The starting design is a helical minibinder of 89 residues, which lays its first two helices across strands and neighbouring loops of a CopC domain-containing protein from Alphaproteobacteria.

Target sequence: MFKTILTLLFIFYANISFSHSQLTDILPKNNIVYTKKPPKIELTFRSKVKLIKIDLNRKSGETKNIKLNLNSYKERTKKFTLPMPNITSGKYEIFWRALSPDGHIIKGKSVFEVK

Starting design: SEEALQDQMDDLELLLEYNKALFQTDLTLAQMAELVFVQRVLVRDLEAARRQAQAYSEELQRRVQRTLDEAKAALAEFEEKYREMKAAQ

Predicted structure:
Amino acid sequence: MFKTILTLLFIFYANISFSHSQLTDILPKNNIVYTKKPPKIELTFRSKVKLIKIDLNRKSGETKNIKLNLNSYKERTKKFTLPMPNITSGKYEIFWRALSPDGHIIKGKSVFEVK
Amino acid sequence: SEEALQDQMDDLELLLEYNKALFQTDLTLAQMAELVFVQRVLVRDLEAARRQAQAYSEELQRRVQRTLDEAKAALAEFEEKYREMKAAQ
């Protein structure tokens, strides 16, 4: 009885941990204002994922969508590093979608500004 | 809700488009096996979406059915390629 309850609690905690923390870091940092153009876009995940879409959207002034190239990333991996496009001062949003290990889509947003 | 299913369909359709594009590249046998696995999961999710869509508009039902048909056709094509690649090993 007691060992069975502890086993169920362990399984429950393991599942919660897995579901909470797919994206662990992003550059440019979310909600940061930069005085110089950041040199790269970088996403770090807790598990190996397949990044299927990543866009850089200009959100100030004349809007623009830049689809970032993922051709070098055909395998699942934890870390994706992409060169920053030639961008001007403005407010930007990164929107991404990835395929989790269980075969479902996960997604998120990050925002930053270049002065 | 119908809005939630429409949002899910945006994701599933994006994945279908991604898988079809990936299929057109040079894949190893292991990469092709993973593509087949992912596409099978996608077809299952679209079949579930079709059942959920029965509660909603005919337009959404037609969207789901069309995407499901496309996903099944792609799966058949991926599975055939995978079998050919296995036979060549």

On helix 1, Asp11 forms salt bridges with target Arg97 and Lys107, while Leu14, Leu15 and Tyr18 cover the strands around target Ile52 and Leu99. On helix 2, Gln31 hydrogen-bonds to target Glu75, Glu34 pairs with target Lys50 and Arg76, and Val38 rests on target Leu99. All structures, and all effects of changes on binding, are computed rather than measured. Each mutant is compared with its parent, the best design so far.

## Position 34

Changing glutamate 34 to aspartate improves predicted binding. The shorter side chain keeps the salt bridges to target Lys50 and Arg76 but no longer sits close to target Glu75, which probably relieves repulsion. Elsewhere, binder Asp26 gains a backbone hydrogen bond with target Lys74, and binder Tyr18 loses its packing against target Lys50. This mutant becomes the parent.

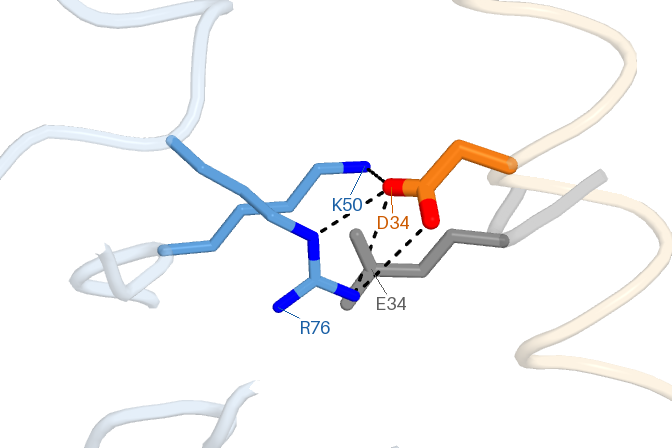
Glutamate 34 to aspartate beside target Lys50 and Arg76, with the old side chain gray, the new one orange and target residues blue. Dashes in these pictures mark polar contacts in a single prediction; some don't hold up in repeat predictions, and the text doesn't count them.

## Positions 7 and 22

Aspartate 7 to glutamate with leucine 22 to glutamate outperforms the parent in silico. Neither residue at position 7 engages the target steadily. Leu22 only grazes target Lys50 and Lys74, whereas Glu22 forms a salt bridge with Lys50, a plausible contribution, though the changes are not separated. Binder Tyr18 returns to Lys50, while the Asp26 hydrogen bond and Gln31's packing on target Glu75 disappear. Both changes are carried forward.

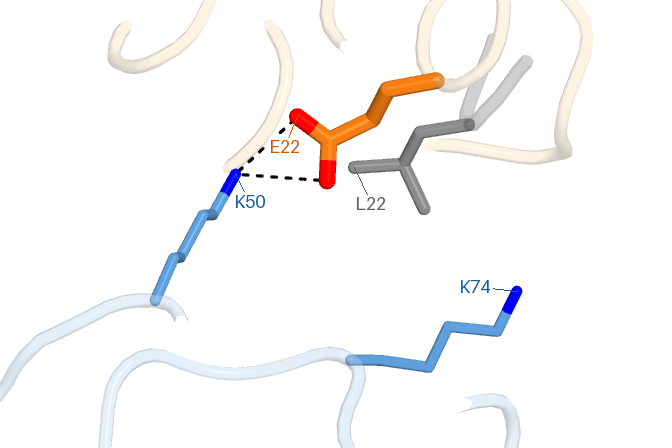
Leucine 22 to glutamate, with target Lys50 and Lys74.

## Position 22

Glutamate 22 to isoleucine is a predicted loss. The salt bridge to target Lys50 goes, and isoleucine finds no lasting contact in its place, which supports a role for the negative charge. The parent keeps Glu22.

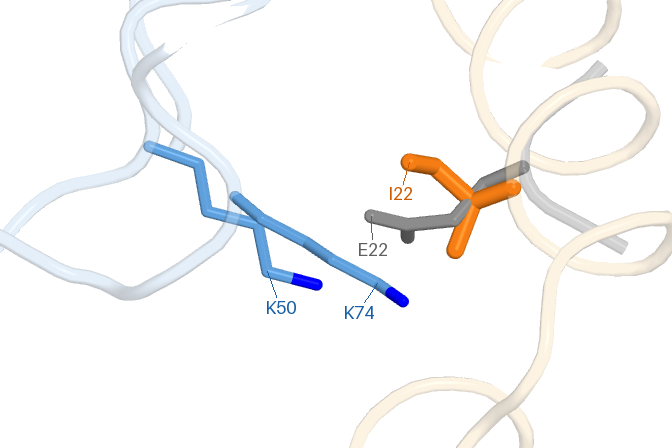
Glutamate 22 to isoleucine, with target Lys50 and Lys74.

## Positions 14 and 44

Leucine 14 to arginine with arginine 44 to tyrosine is expected to reduce affinity sharply. The mutant cannot be placed reliably on the target. In the parent, Leu14 lies against target Ile52, Lys53 and Arg97, while Arg44 merely brushes target His104. A positive charge between those basic residues is the likelier problem, although the tyrosine may contribute.

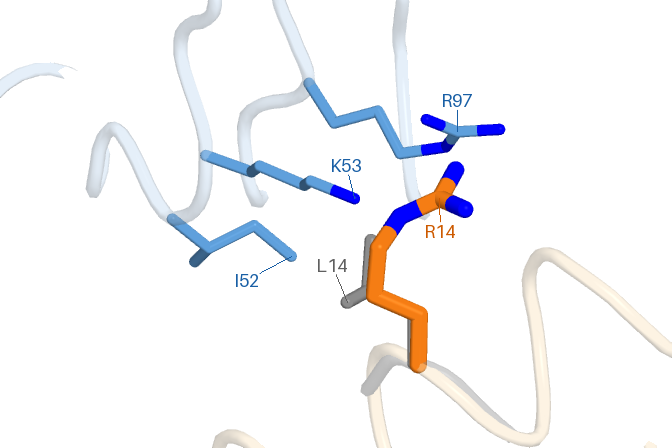
Leucine 14 to arginine, laid onto the parent's pose beside target Ile52, Lys53 and Arg97.

## Positions 18 and 44

With tyrosine 18 to methionine and arginine 44 to histidine, predicted binding is greatly reduced. Met18 retains target Ile52 but loses Lys50, and His44 has no steady partner. Binder Asp34 also loses its bridge to Lys50, and binder Asp11 and Leu14 stop packing against target Lys107 and Arg97, respectively. The aromatic ring may help seat the helix, but the loss cannot be assigned to either change alone.

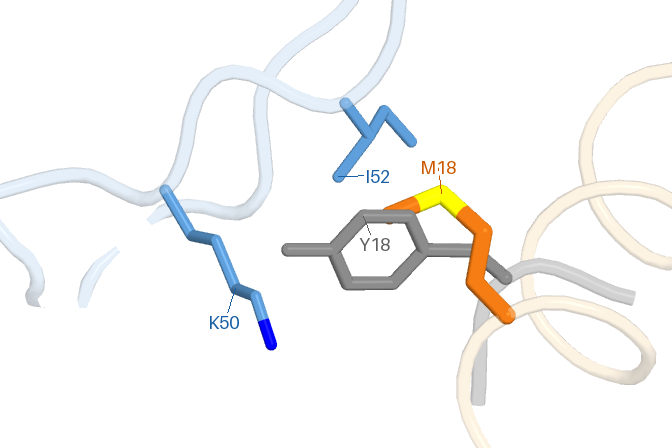
Tyrosine 18 to methionine, with target Lys50 and Ile52.

## Positions 15 and 18

Leucine 15 to tryptophan with tyrosine 18 to valine underperforms badly in silico. No trustworthy binding arrangement emerges, so only the parent's contacts offer clues. Tryptophan may be too bulky where Leu15 meets target Leu99 and Ile105, and valine too short to cover target Lys50 and Ile52.

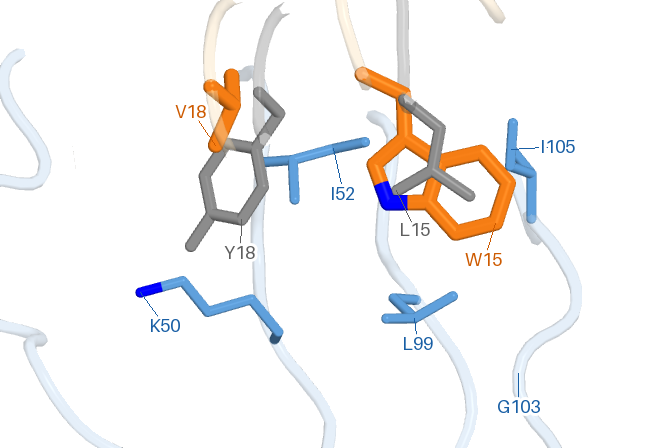
Leucine 15 to tryptophan and tyrosine 18 to valine, with target Lys50, Ile52, Leu99 and Ile105.

## Positions 37 and 65

Phenylalanine 37 to arginine with glutamine 65 to glutamate leaves predicted binding essentially unchanged. Phe37 leans on target Asp102; Arg37 instead hydrogen-bonds to the backbone of target Pro101 and approaches target Arg76. The new bond may offset the lost packing and the repulsion. Position 65, on helix 3, has no stable target contact in either form.

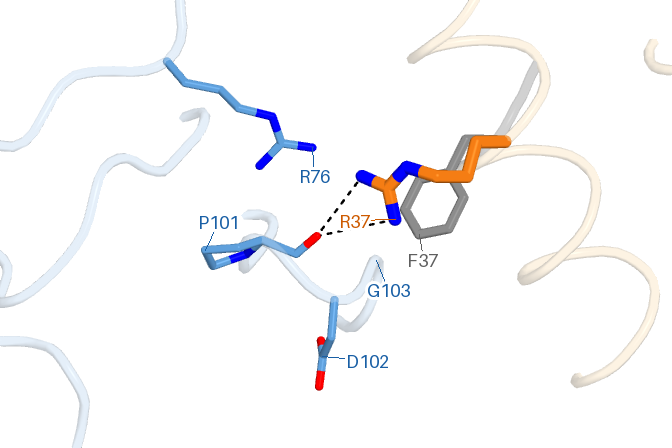
Phenylalanine 37 to arginine, with target Arg76, Pro101 and Asp102.

## Positions 10 and 62

Aspartate 10 to asparagine with arginine 62 to glutamine roughly matches the parent in silico. Neither position holds on to the target before or after, which probably explains why these charges are dispensable.

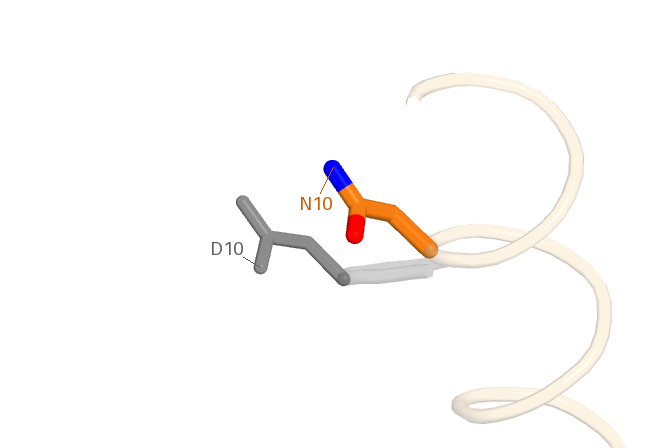
Aspartate 10 to asparagine, with no target residue near enough to draw.

## Position 34

Aspartate 34 to tyrosine gives a large predicted loss. The ring settles against target Arg76 and Leu99, and the tyrosine hydrogen-bonds to the backbone of target Ser100, but the salt bridges to Lys50 and Arg76 are gone. The added packing apparently cannot replace a carboxylate at this basic patch.

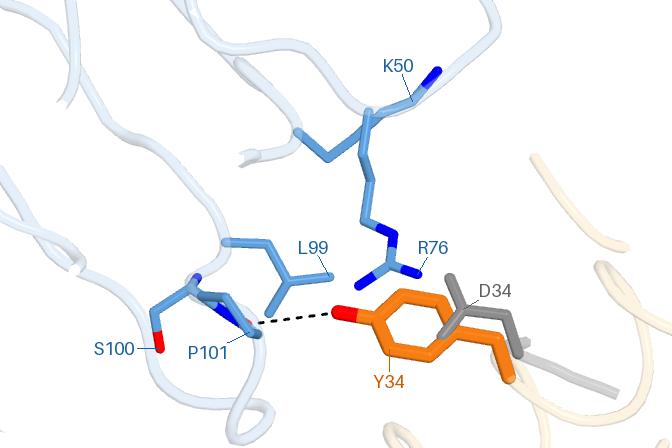
Aspartate 34 to tyrosine, with target Lys50, Arg76, Leu99 and Ser100.

## Position 37

Phenylalanine 37 to arginine alone is expected to preserve affinity. It again trades packing on target Asp102 for a hydrogen bond to the Pro101 backbone, near the positive Arg76. The earlier tie therefore seems not to depend on Glu65. The parent retains Phe37.

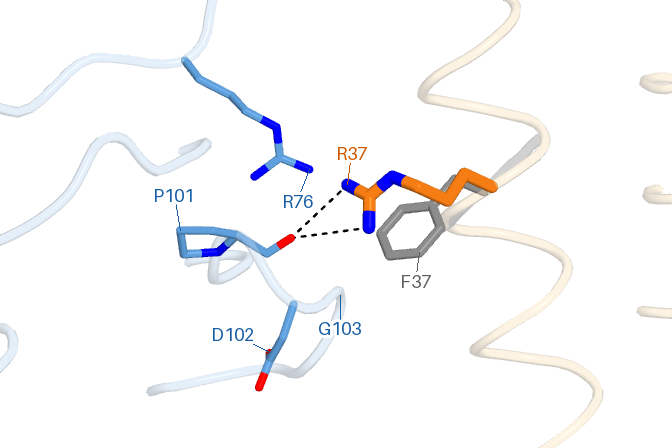
Phenylalanine 37 to arginine beside target Arg76, Pro101, Asp102 and Gly103.

## Position 5

Leucine 5 to methionine makes no appreciable difference to predicted binding. One hydrophobic residue replaces another early in helix 1, and neither makes sustained contact with the target.

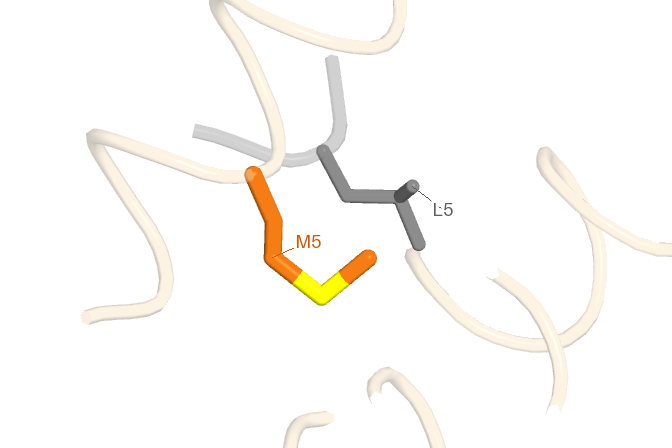
Leucine 5 to methionine, with no target residue within drawing range.

## Position 63

Arginine 63 to glutamine is neutral in silico. This helix 3 position has no consistent target partner, charged or uncharged, so the interface presumably feels little of the change.

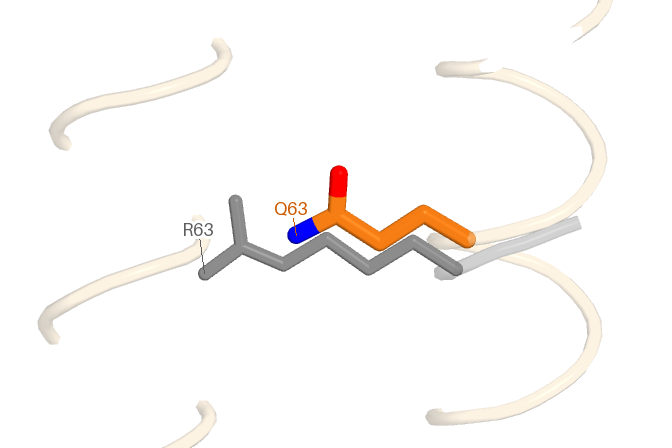
Arginine 63 to glutamine, with no target residue close enough to show.

## Positions 15 and 34

The mutant combining leucine 15 to valine and aspartate 34 to methionine is expected to be a much weaker binder. Val15 still reaches target Leu99 and Ile105. Met34 lies against target Arg76 but cannot form the aspartate's salt bridges, and binder Asp11 loses its packing against target Lys107. The result echoes the tyrosine at 34, suggesting that the missing charge matters, though the smaller valine may also cost something.

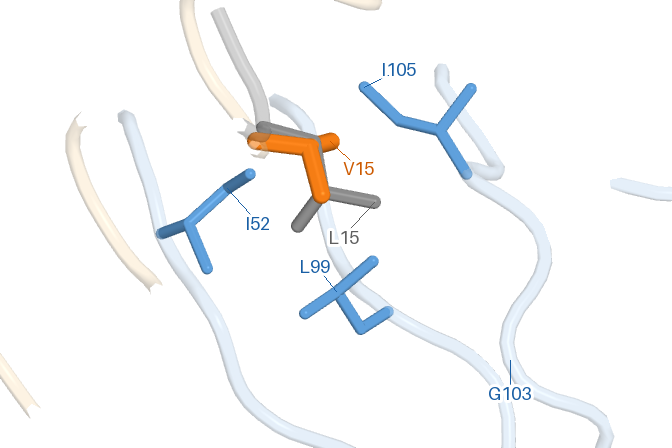
Leucine 15 to valine, with target Ile52, Leu99 and Ile105.

## Position 10

With aspartate 10 to asparagine alone, predicted binding is about the same. Although it neighbours the salt-bridging Asp11 on the binder, residue 10 forms no steady target contact as either acid or amide.

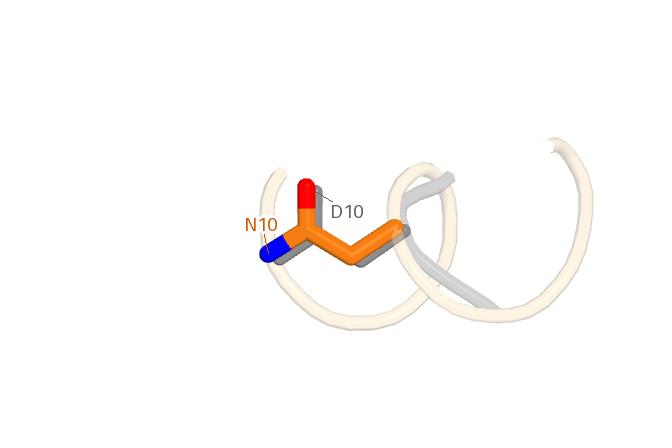
Aspartate 10 to asparagine, too far from the target for any of its residues to be drawn.

## Positions 31 and 37

Glutamine 31 to isoleucine with phenylalanine 37 to valine is expected to reduce affinity. Ile31 gives up the hydrogen bond to target Glu75 and only skims that residue and Lys74, while Val37 no longer reaches target Asp102. Helix 2 thus loses contact with the target's loops at both positions, and either change could be responsible.

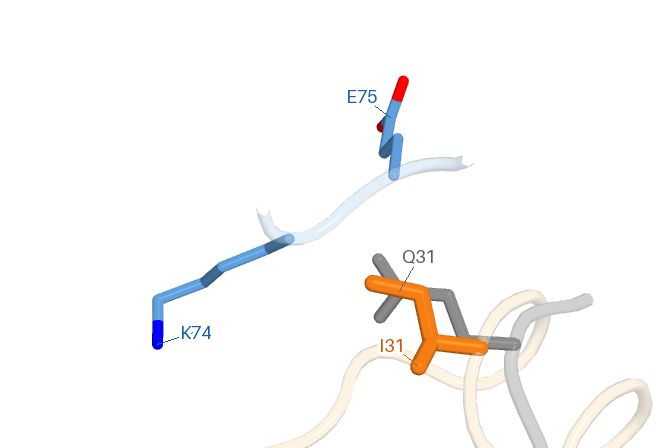
Glutamine 31 to isoleucine, with target Lys74 and Glu75.

## Position 44

Arginine 44 to glutamine brings neither a predicted gain nor a loss. Only a glancing contact with target His104 disappears. This tolerance points toward positions 14 and 18 in the earlier paired losses, although tyrosine and histidine at 44 are untested alone.

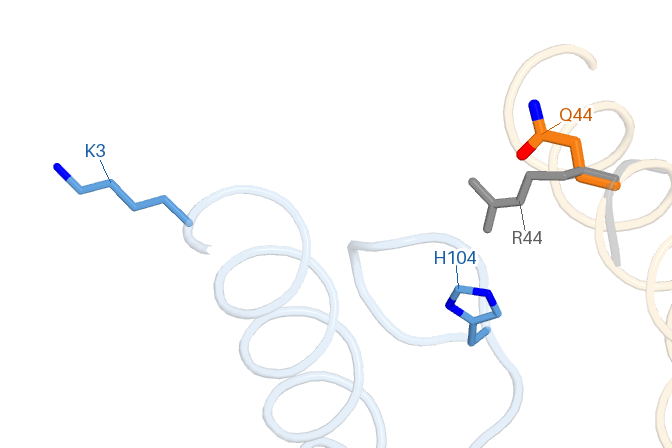
Arginine 44 to glutamine, with target Lys3 and His104.

## Position 18

Tyrosine 18 to arginine underperforms in silico. Arg18 still lies along target Lys50 and Ile52, but binder Asp11 and Leu14 lose their packing against target Lys107 and Arg97, as in the Met18 mutant. The recurrence suggests that the ring positions helix 1 better than a flexible chain does.

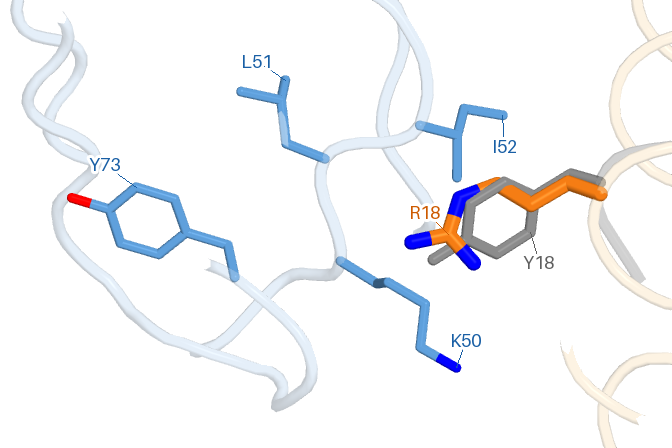
Tyrosine 18 to arginine, with target Lys50, Leu51, Ile52 and Tyr73.

## The final design and what the target wants

The best design carries glutamate 34 to aspartate, aspartate 7 to glutamate and leucine 22 to glutamate. It is expected to be a much stronger binder than the start, and its interface is modelled with confidence.

Final design: SEEALQEQMDDLELLLEYNKAEFQTDLTLAQMADLVFVQRVLVRDLEAARRQAQAYSEELQRRVQRTLDEAKAALAEFEEKYREMKAAQ

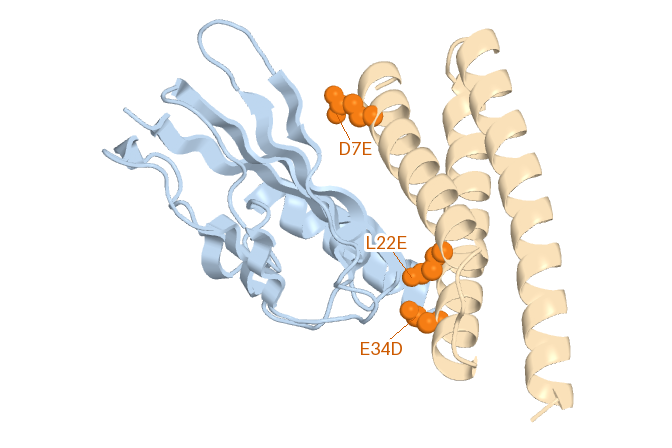
The final complex, with the target pale blue, the binder pale orange and the side chains that differ from the start as orange spheres.

The predictions favor a hydrophobic centre flanked by acids that meet the target's basic residues. The centre consists of binder Leu14, Leu15, Tyr18 and Val38, over the strands bearing target Ile52, Leu99 and Ile105, with tyrosine preferred at 18. Among the acids, Asp34 pairs with target Lys50 and Arg76 while staying clear of Glu75, and Glu22 also reaches Lys50. Binder Asp11 bridges to target Arg97 and Lys107, although it, like Val38, is never varied.

Around these, binder Gln31 offers a hydrogen bond to target Glu75, position 37 accepts phenylalanine or arginine, and binder Val41 and Asp45 meet target His104. The changes tried at binder positions 5, 10, 44, 62, 63 and 65 include neutral ones in every case. The predictions disfavor removing the acid at 22 or 34 and replacing the ring at 18. On the less certain evidence of paired changes, they also argue against a positive charge at 14, great bulk at 15, and branched hydrophobic residues at 31 and 37.